Q: The target is Enolase-phosphatase E1 from Rhabditida: MKVRLNSQQSFWTVSVEPDWSDVFLDVSYSSKSSFWSFAAGKQVGIHPNVYPDVFPVLQKLHSSGTPIYIYSSGSVQAQKLLFKYSLTGDITTILSGYFDTNIGYKQDSTSYEKIAVSIKKDPAKILFLTDVEKEAYAAKAAGFQCKLVLREGNAPLTEQALKDFKTICNFKELL

The starting design is a 65-residue minibinder: NKEERKRELREDLEEVKDLIMDSYKEKVAELVKNGDLEEAKRYKERMFRVRPETKKDIEEDLDRI

A model of the two together, with the target as the first chain:
């Protein structure tokens, strides 16, 4: 059994219960290149689906009672359509909500403040997953927890961002 | 303005449908190559659900805000 009491002390470790209760996924869509990338990774080639590790982990999080949300520049209607018809099946059944730029821009910390109010949650209990460091800084400024997702082919992150944020390269690391 | 937002929403939806259709076409080709013809038919049926929607139905949904 491992417990992490704070980031400055590693004195006791217990099987980690996450100190977050809600997960937000950044989803980027580029109309020019006709591809999707998730905060959890980037689709390569012409397959517009999540990486193979993402859905099994999201299913486990959902099964354990963790609400999962999407925040994307694509409209909520477009997000629902994409996730309903994904190659991995209808993912909408495990998602608790969707946000687009109607609530604000993804690099603006005010947007994340509004999201936390909208879902009635303490920002410190929300984990935001993104591969875009400016979005991570915006979410952190609003009090969210953030992790940067590293996948092959993603834009390089600055050394400062790698110091400021924990990183994951596979969603199994959330479990 | 409203007209610009409606146009942007339509463009987003059309692009997502094209993305889904392209991914399904590739999946069907893979399944046929592997001899999985029944599964290929199921993906083809999903393709019809994504794209047989008429322009009229799509435009009515956009006007319902």
């Amino acid at each position: 059994m491992k417990v992490r009491l704070n980031s400055q002390q590693s004195f006791w470790t217990v099987s980690v219960e996450p100190d977050w209760s809600d997960v937000f996924l950044d989803v980027s869509y580029s109309s020019k290149s006709s591809f999707w990338s998730f905060a959890a990774g980037k689709q390569v080639g012409i397959h517009p689906n999540v990486y193979p590790d993402v859905f099994p982990v999201l299913q486990k999080l959902h099964s354990s009672g963790t609400p999962i949300y999407i925040y994307s520049s694509g409209s909520v209607q477009a997000q629902k359509l994409l996730f309903k018809y994904s190659l991995t099946g209808d993912i909408t059944t495990i998602l608790s909500g969707y946000f687009d730029t109607n609530i604000g821009y993804k690099q603006d910390s005010t947007s994340y403040e509004k999201i936390a109010v909208s879902i009635k949650k303490d920002p410190a209990k929300i984990l935001f997953l993104t591969d875009v460091e400016k979005e991570a800084y915006a979410a952190k400024a609003a009090g969210f927890q953030c992790k940067l997702v590293l996948r092959e082919g993603n834009a390089p992150l600055t050394e400062q961002a790698l110091k400021d944020f924990k990183t994951i390269c596979n969603f199994k690391e959330l479990l | 303005n409203k007209e610009e937002r409606k146009r942007e929403l339509r463009e987003d939806l059309e692009e997502v449908k094209d993305l889904i259709m392209d991914s399904y076409k590739e999946k069907v080709a893979e399944l046929v190559k592997n001899g999985d013809l029944e599964e290929a038919k199921r993906y083809k049926e999903r393709m019809f659900r994504v794209r047989p929607e008429t322009k009229k139905d799509i435009e009515e949904d956009l006007d319902r805000i």

How does it sit?

A: Every structure and binding effect here is computed, and none is measured. The binder's first helix makes most of the contacts. Its L13, V16 and I20 lie against a target helix carrying A78, L81 and L82, while its Y24 reaches the target's Y85 and L87. The second helix also touches those two, through Y43, R49 and V50.

Q: Round 1 tries L13D+K17G. What happens?

A: The pair is predicted to weaken binding. On the first helix, L13 rests against target Q77 and A78, and K17 against target L81. The variant has no reliable pose. Burying a charge or loosening the helix with glycine could each be responsible.

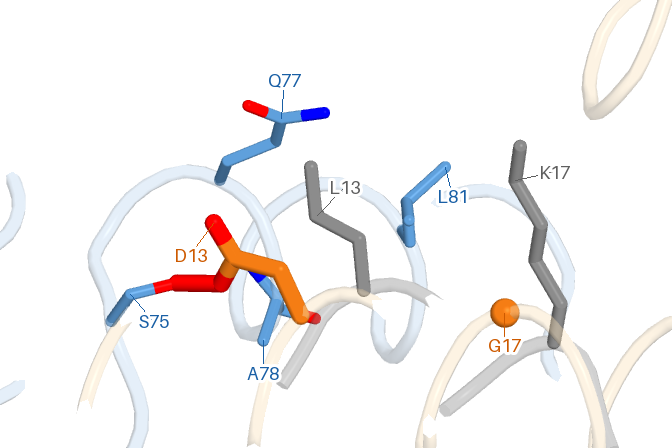
L13D+K17G near target Q77, A78 and L81, with old side chains gray, new ones orange and target residues blue. In every panel, a dashed line is a polar contact in that particular model; the text goes by what most predictions agree on, which may be fewer bonds.

Q: What about Y24V in round 2?

A: It is expected to be a weaker binder. Y24 hydrogen-bonds to the backbone of target Y85 and leans on Y85 and L87. Valine leaves the placement uncertain, plausibly because it lacks both the reach and the hydroxyl.

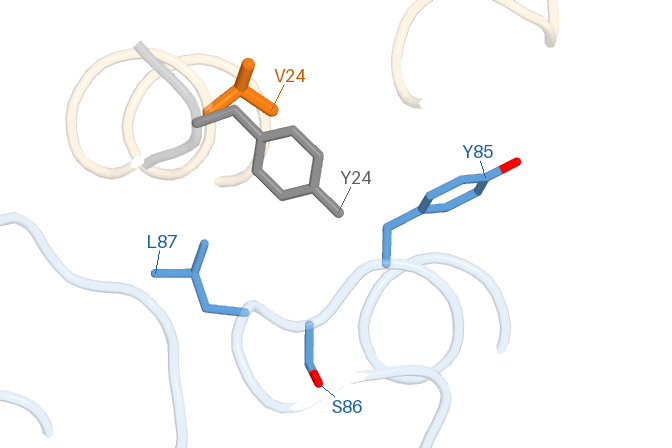
Y24V laid onto the earlier pose, beside target Y85, S86 and L87.

Q: And S23Y+Y24L in round 3?

A: This is predicted to diminish binding. The binder's S23 only grazes target I46, P48 and L87, so tyrosine might crowd that spot, while leucine cannot supply Y24's hydrogen bond. With no settled pose, the cause stays open.

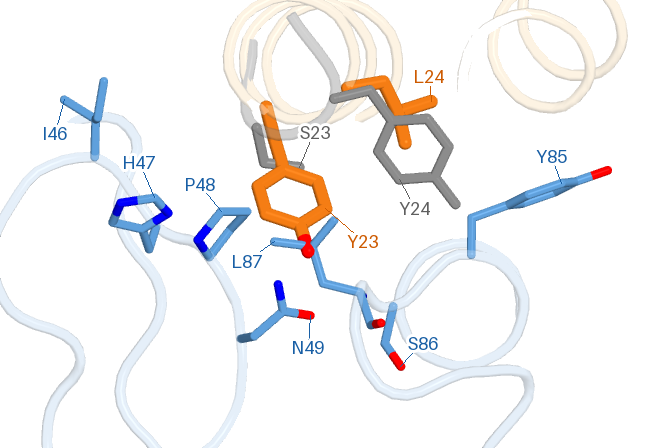
S23Y+Y24L laid onto the earlier pose, near target I46, P48, Y85 and L87.

Q: How does R5Y+L62Q fare in round 4?

A: It is predicted to weaken binding, and its docking is uncertain. These residues sit near opposite ends of the binder chain and neither holds the target steadily, so contacts do not explain the result.

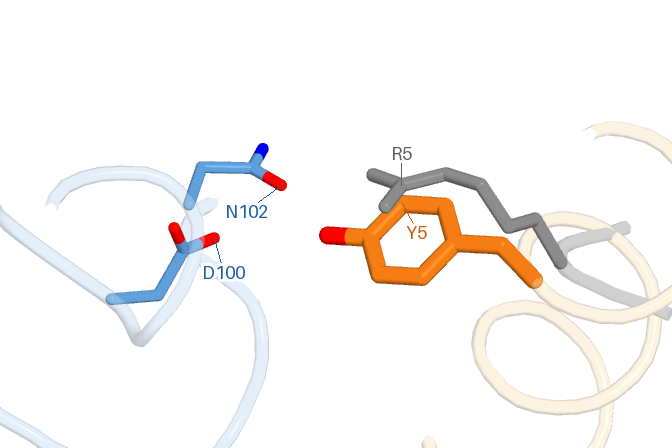
R5Y laid onto the earlier pose, with target D100 and N102.

Q: Round 5 makes V16M. What follows?

A: A weaker binder is expected. V16, midway along the first helix, nestles among target W36, A78, L81 and L82. Methionine is also hydrophobic but yields no dependable pose, suggesting limited room for a longer side chain.

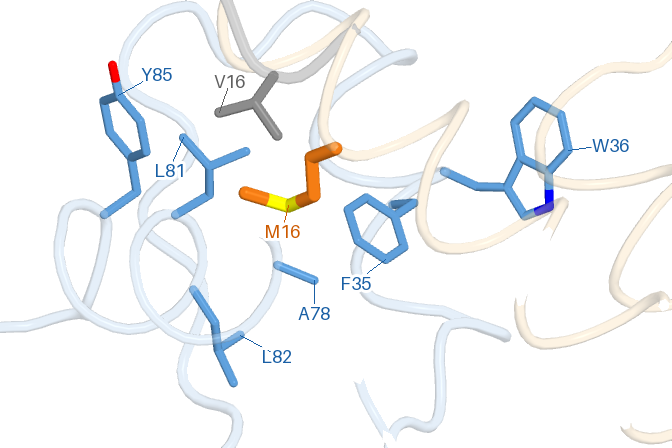
V16M among target W36, A78, L81 and L82.

Q: What does V16K+I20W do in round 6?

A: It is predicted to diminish binding greatly, with no clear placement. Lysine brings charge to V16's greasy surroundings, and tryptophan adds bulk where I20 meets target L81 and Y85. Either could disrupt the fit.

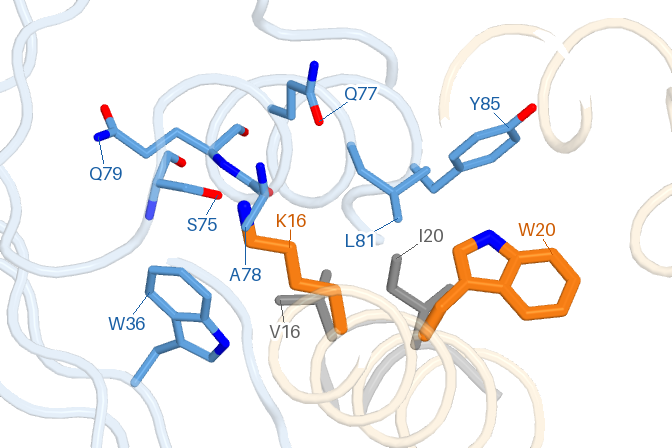
V16K+I20W laid onto the earlier pose, near target W36, A78, L81 and Y85.

Q: And Y24D in round 7?

A: This is expected to be a much weaker binder, again without a trustworthy pose. Like valine, aspartate removes the ring that lies against target Y85 and L87. Its charge beside those nonpolar surfaces may explain the larger penalty.

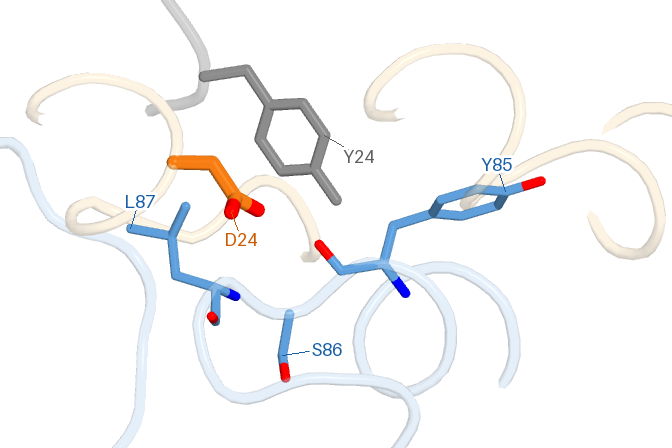
Y24D laid onto the earlier pose, beside target Y85, S86 and L87.

Q: Round 8 tries L19I. What is the result?

A: It is predicted to boost binding greatly and becomes the working design. On the first helix, L19 presses on target W36 and P48, whereas I19 only brushes F35 and P48. The gains come on the second helix: R46 hydrogen-bonds to the backbone of target L87, E53 lies against Y85, and D57 forms a salt bridge with K84. Meanwhile the binder's K17 leaves L81 and its Y24 leaves Y85. Isoleucine's branching close to the backbone may let the whole binder settle differently.

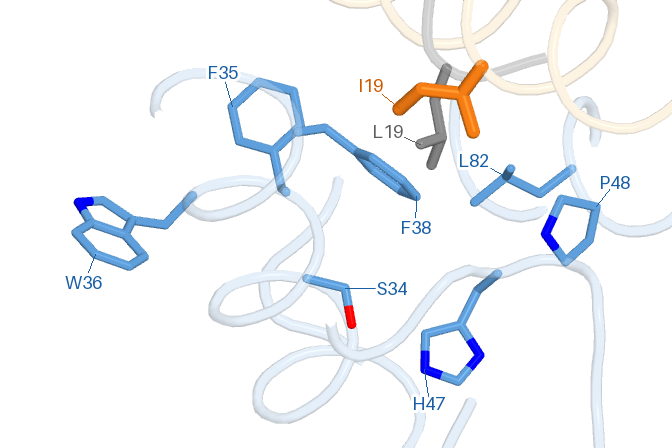
L19I near target F35, W36 and P48.

Q: What about E53G in round 9?

A: It is predicted to weaken binding sharply. The binder's E53 packs against target Y85 and shares a backbone hydrogen bond with it, while glycine keeps no stable contact. R46 and D57 also lose their bonds to the target, and the earlier K17 and Y24 contacts return. E53 seems to support the new seating, through packing or by keeping the second helix firm.

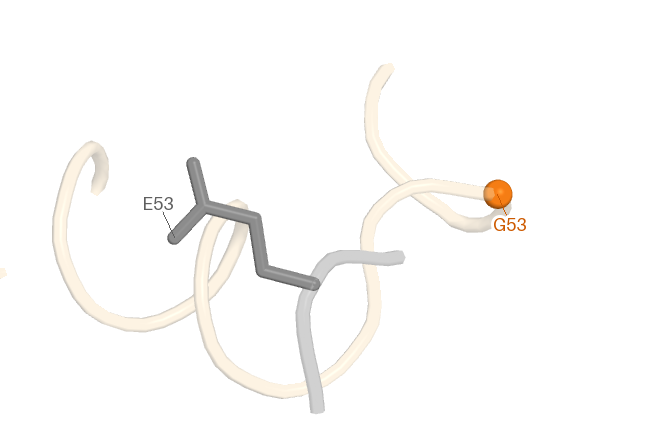
E53G, with the old binder laid onto the new pose and no target residue close enough to draw.

Q: How does R46Q+D57Y do in round 10?

A: A weaker binder is expected. The binder's R46 hydrogen-bonds to the backbone of target S86 and L87, but glutamine merely skims Y85. Y57 finds target Q77 and L81, giving up D57's salt bridge with K84 and hydrogen bond to Y85. The new packing apparently cannot repay the combined polar losses.

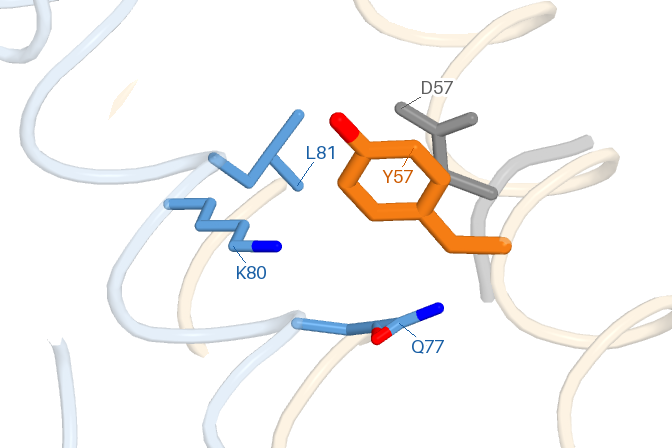
D57Y, with the old binder laid onto the new pose, near target Q77, K80 and L81.

Q: Round 11 pairs S23R+E26G. What happens?

A: The pair is predicted to diminish binding substantially. On the first helix, R23 keeps serine's contact with target L87 and adds N49, while G26 loses glutamate's contact with I46. The binder's Y43, R46 and E53 lose contacts around target Y85 and L87, and the earlier K17 and Y24 contacts reappear. The second helix's grip seems to slip, though neither replacement can be singled out.

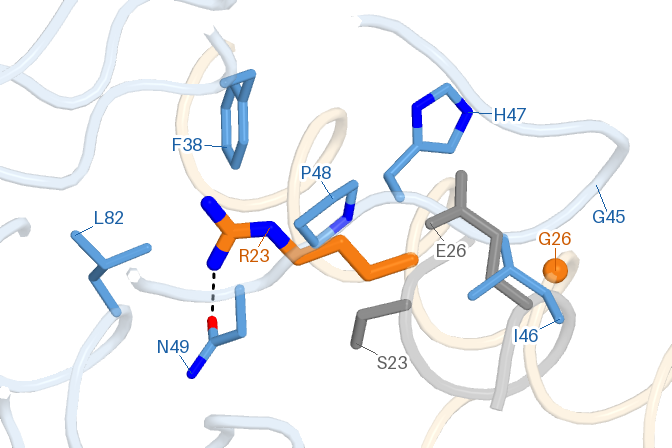
S23R+E26G near target I46, H47, P48 and N49.

Q: And S23R+L62V in round 12?

A: This is predicted to strengthen binding, and both replacements enter the working design. Where S23 rests on target L87, the longer arginine donates a hydrogen bond to the backbone of P48. Binder position 62 has no lasting target contact either way. The new bond is a plausible cause, but V62 could contribute indirectly.

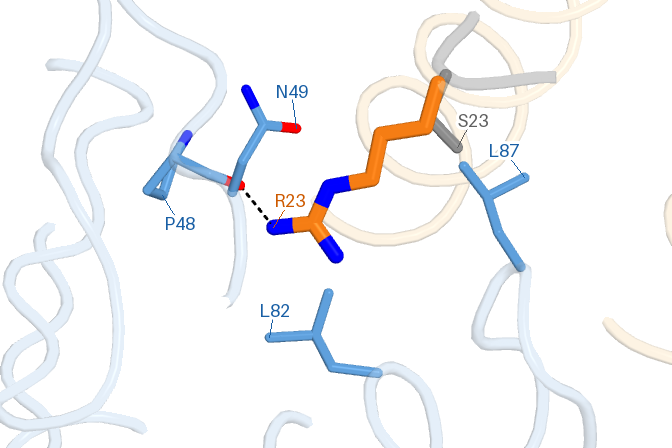
S23R near target P48, N49 and L87.

Q: What does D12E+K25A do in round 13?

A: It is expected to be a stronger binder, and both are carried forward. On the first helix, D12 only just reaches target Y29, S31, S75 and A78. Glutamate, one carbon longer, packs against Y29, S75 and A78, makes a backbone hydrogen bond with Y29, and hydrogen-bonds to S75's side chain and backbone. The binder's T54 loses contact with target Y85. Binder position 25 stays out of the interface, though alanine may steady the helix, so the credit cannot be divided.

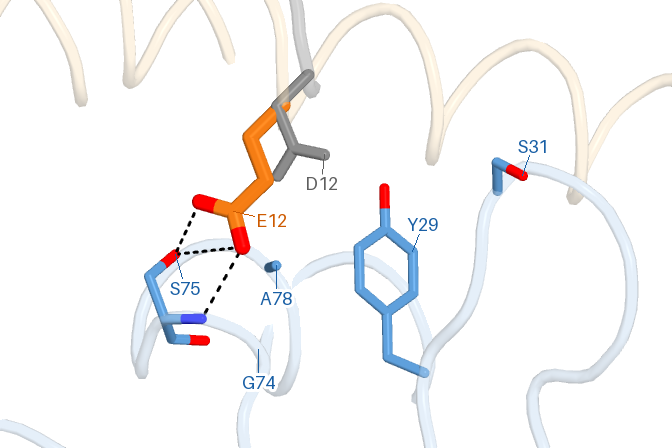
D12E near target Y29, S31, S75 and A78.

Q: Round 14 makes E12R. How does it fare?

A: It is predicted to weaken binding greatly, leaving no convincing pose. E12 can accept hydrogen bonds from target S75, whereas arginine is a bulkier, positive donor. That site probably suits an acceptor.

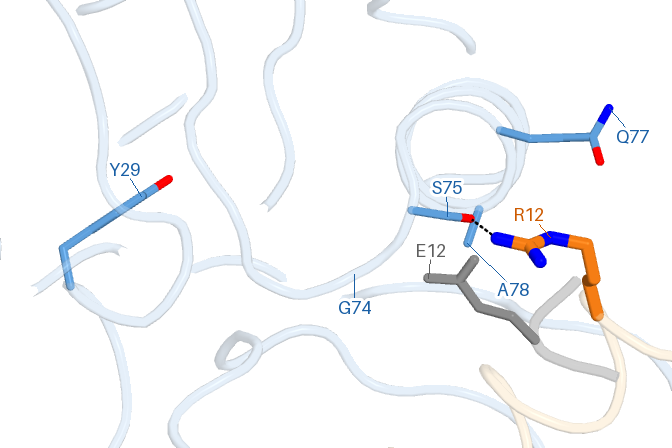
E12R near target Y29, G74, S75 and A78.

Q: What about E26G+T54A in round 15?

A: Predicted binding is essentially unchanged, so the working design stays. E26 lies against target I46 and P48, while G26 only grazes H47. On the second helix, T54 touches target L81 and alanine touches Y85 instead. The binder's R23 picks up contact with L87 and its bond to P48's backbone, perhaps compensating.

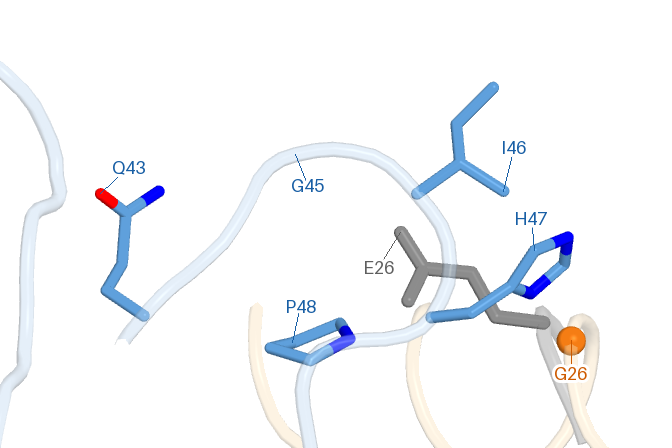
E26G near target I46, H47 and P48.

Q: And E26G alone in round 16?

A: It is predicted to leave binding about the same and is not kept. Glycine gives up target I46 and P48, while the binder's R23 gains L87. E26 looks dispensable here, so round 11's loss may depend on that earlier sequence background.

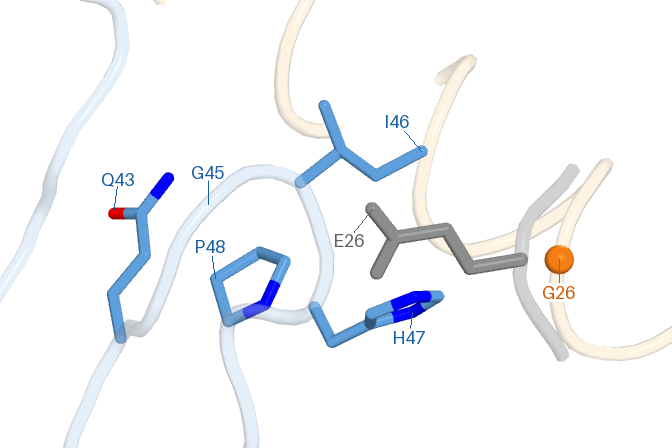
E26G beside target G45, I46, H47 and P48.

Q: Which design comes out best?

A: The round 13 design, carrying D12E+L19I+S23R+K25A+L62V, is expected to be a much stronger binder than the start, with a confidently modelled interface. In this model its R23 rests on target F35, so the P48 bond is not a constant feature.

Its sequence is: NKEERKRELREELEEVKDIIMDRYAEKVAELVKNGDLEEAKRYKERMFRVRPETKKDIEEDVDRI

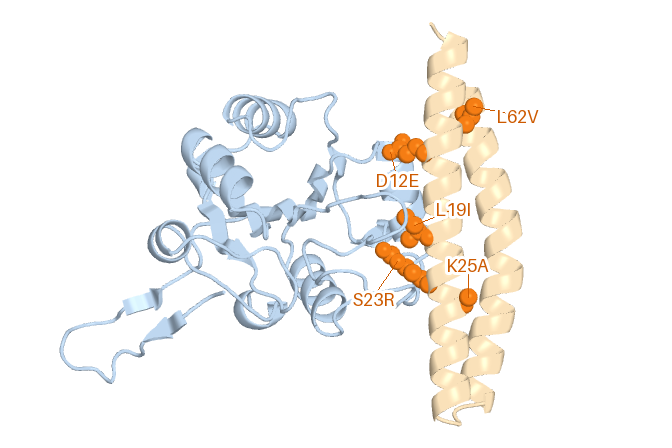
The final complex, with the target pale blue, the binder pale orange and side chains that differ from the start as orange spheres.

Q: What does this target want from a binder?

A: The predictions favor nonpolar side chains at binder positions 13, 16 and 20 against target A78, L81 and L82, with compact valine at 16. They prefer isoleucine to leucine at 19, and tyrosine at 24 near target L87.

Around this core they favor glutamate at binder position 12 for target Y29 and S75, and probably arginine at 23. On the second helix, they favor R46 for the backbone of target L87, E53 against Y85, and D57 paired with K84.

They disfavor charge or extra bulk in the core, replacing the binder's Y24 with valine or aspartate, arginine at 12, and glycine at 53.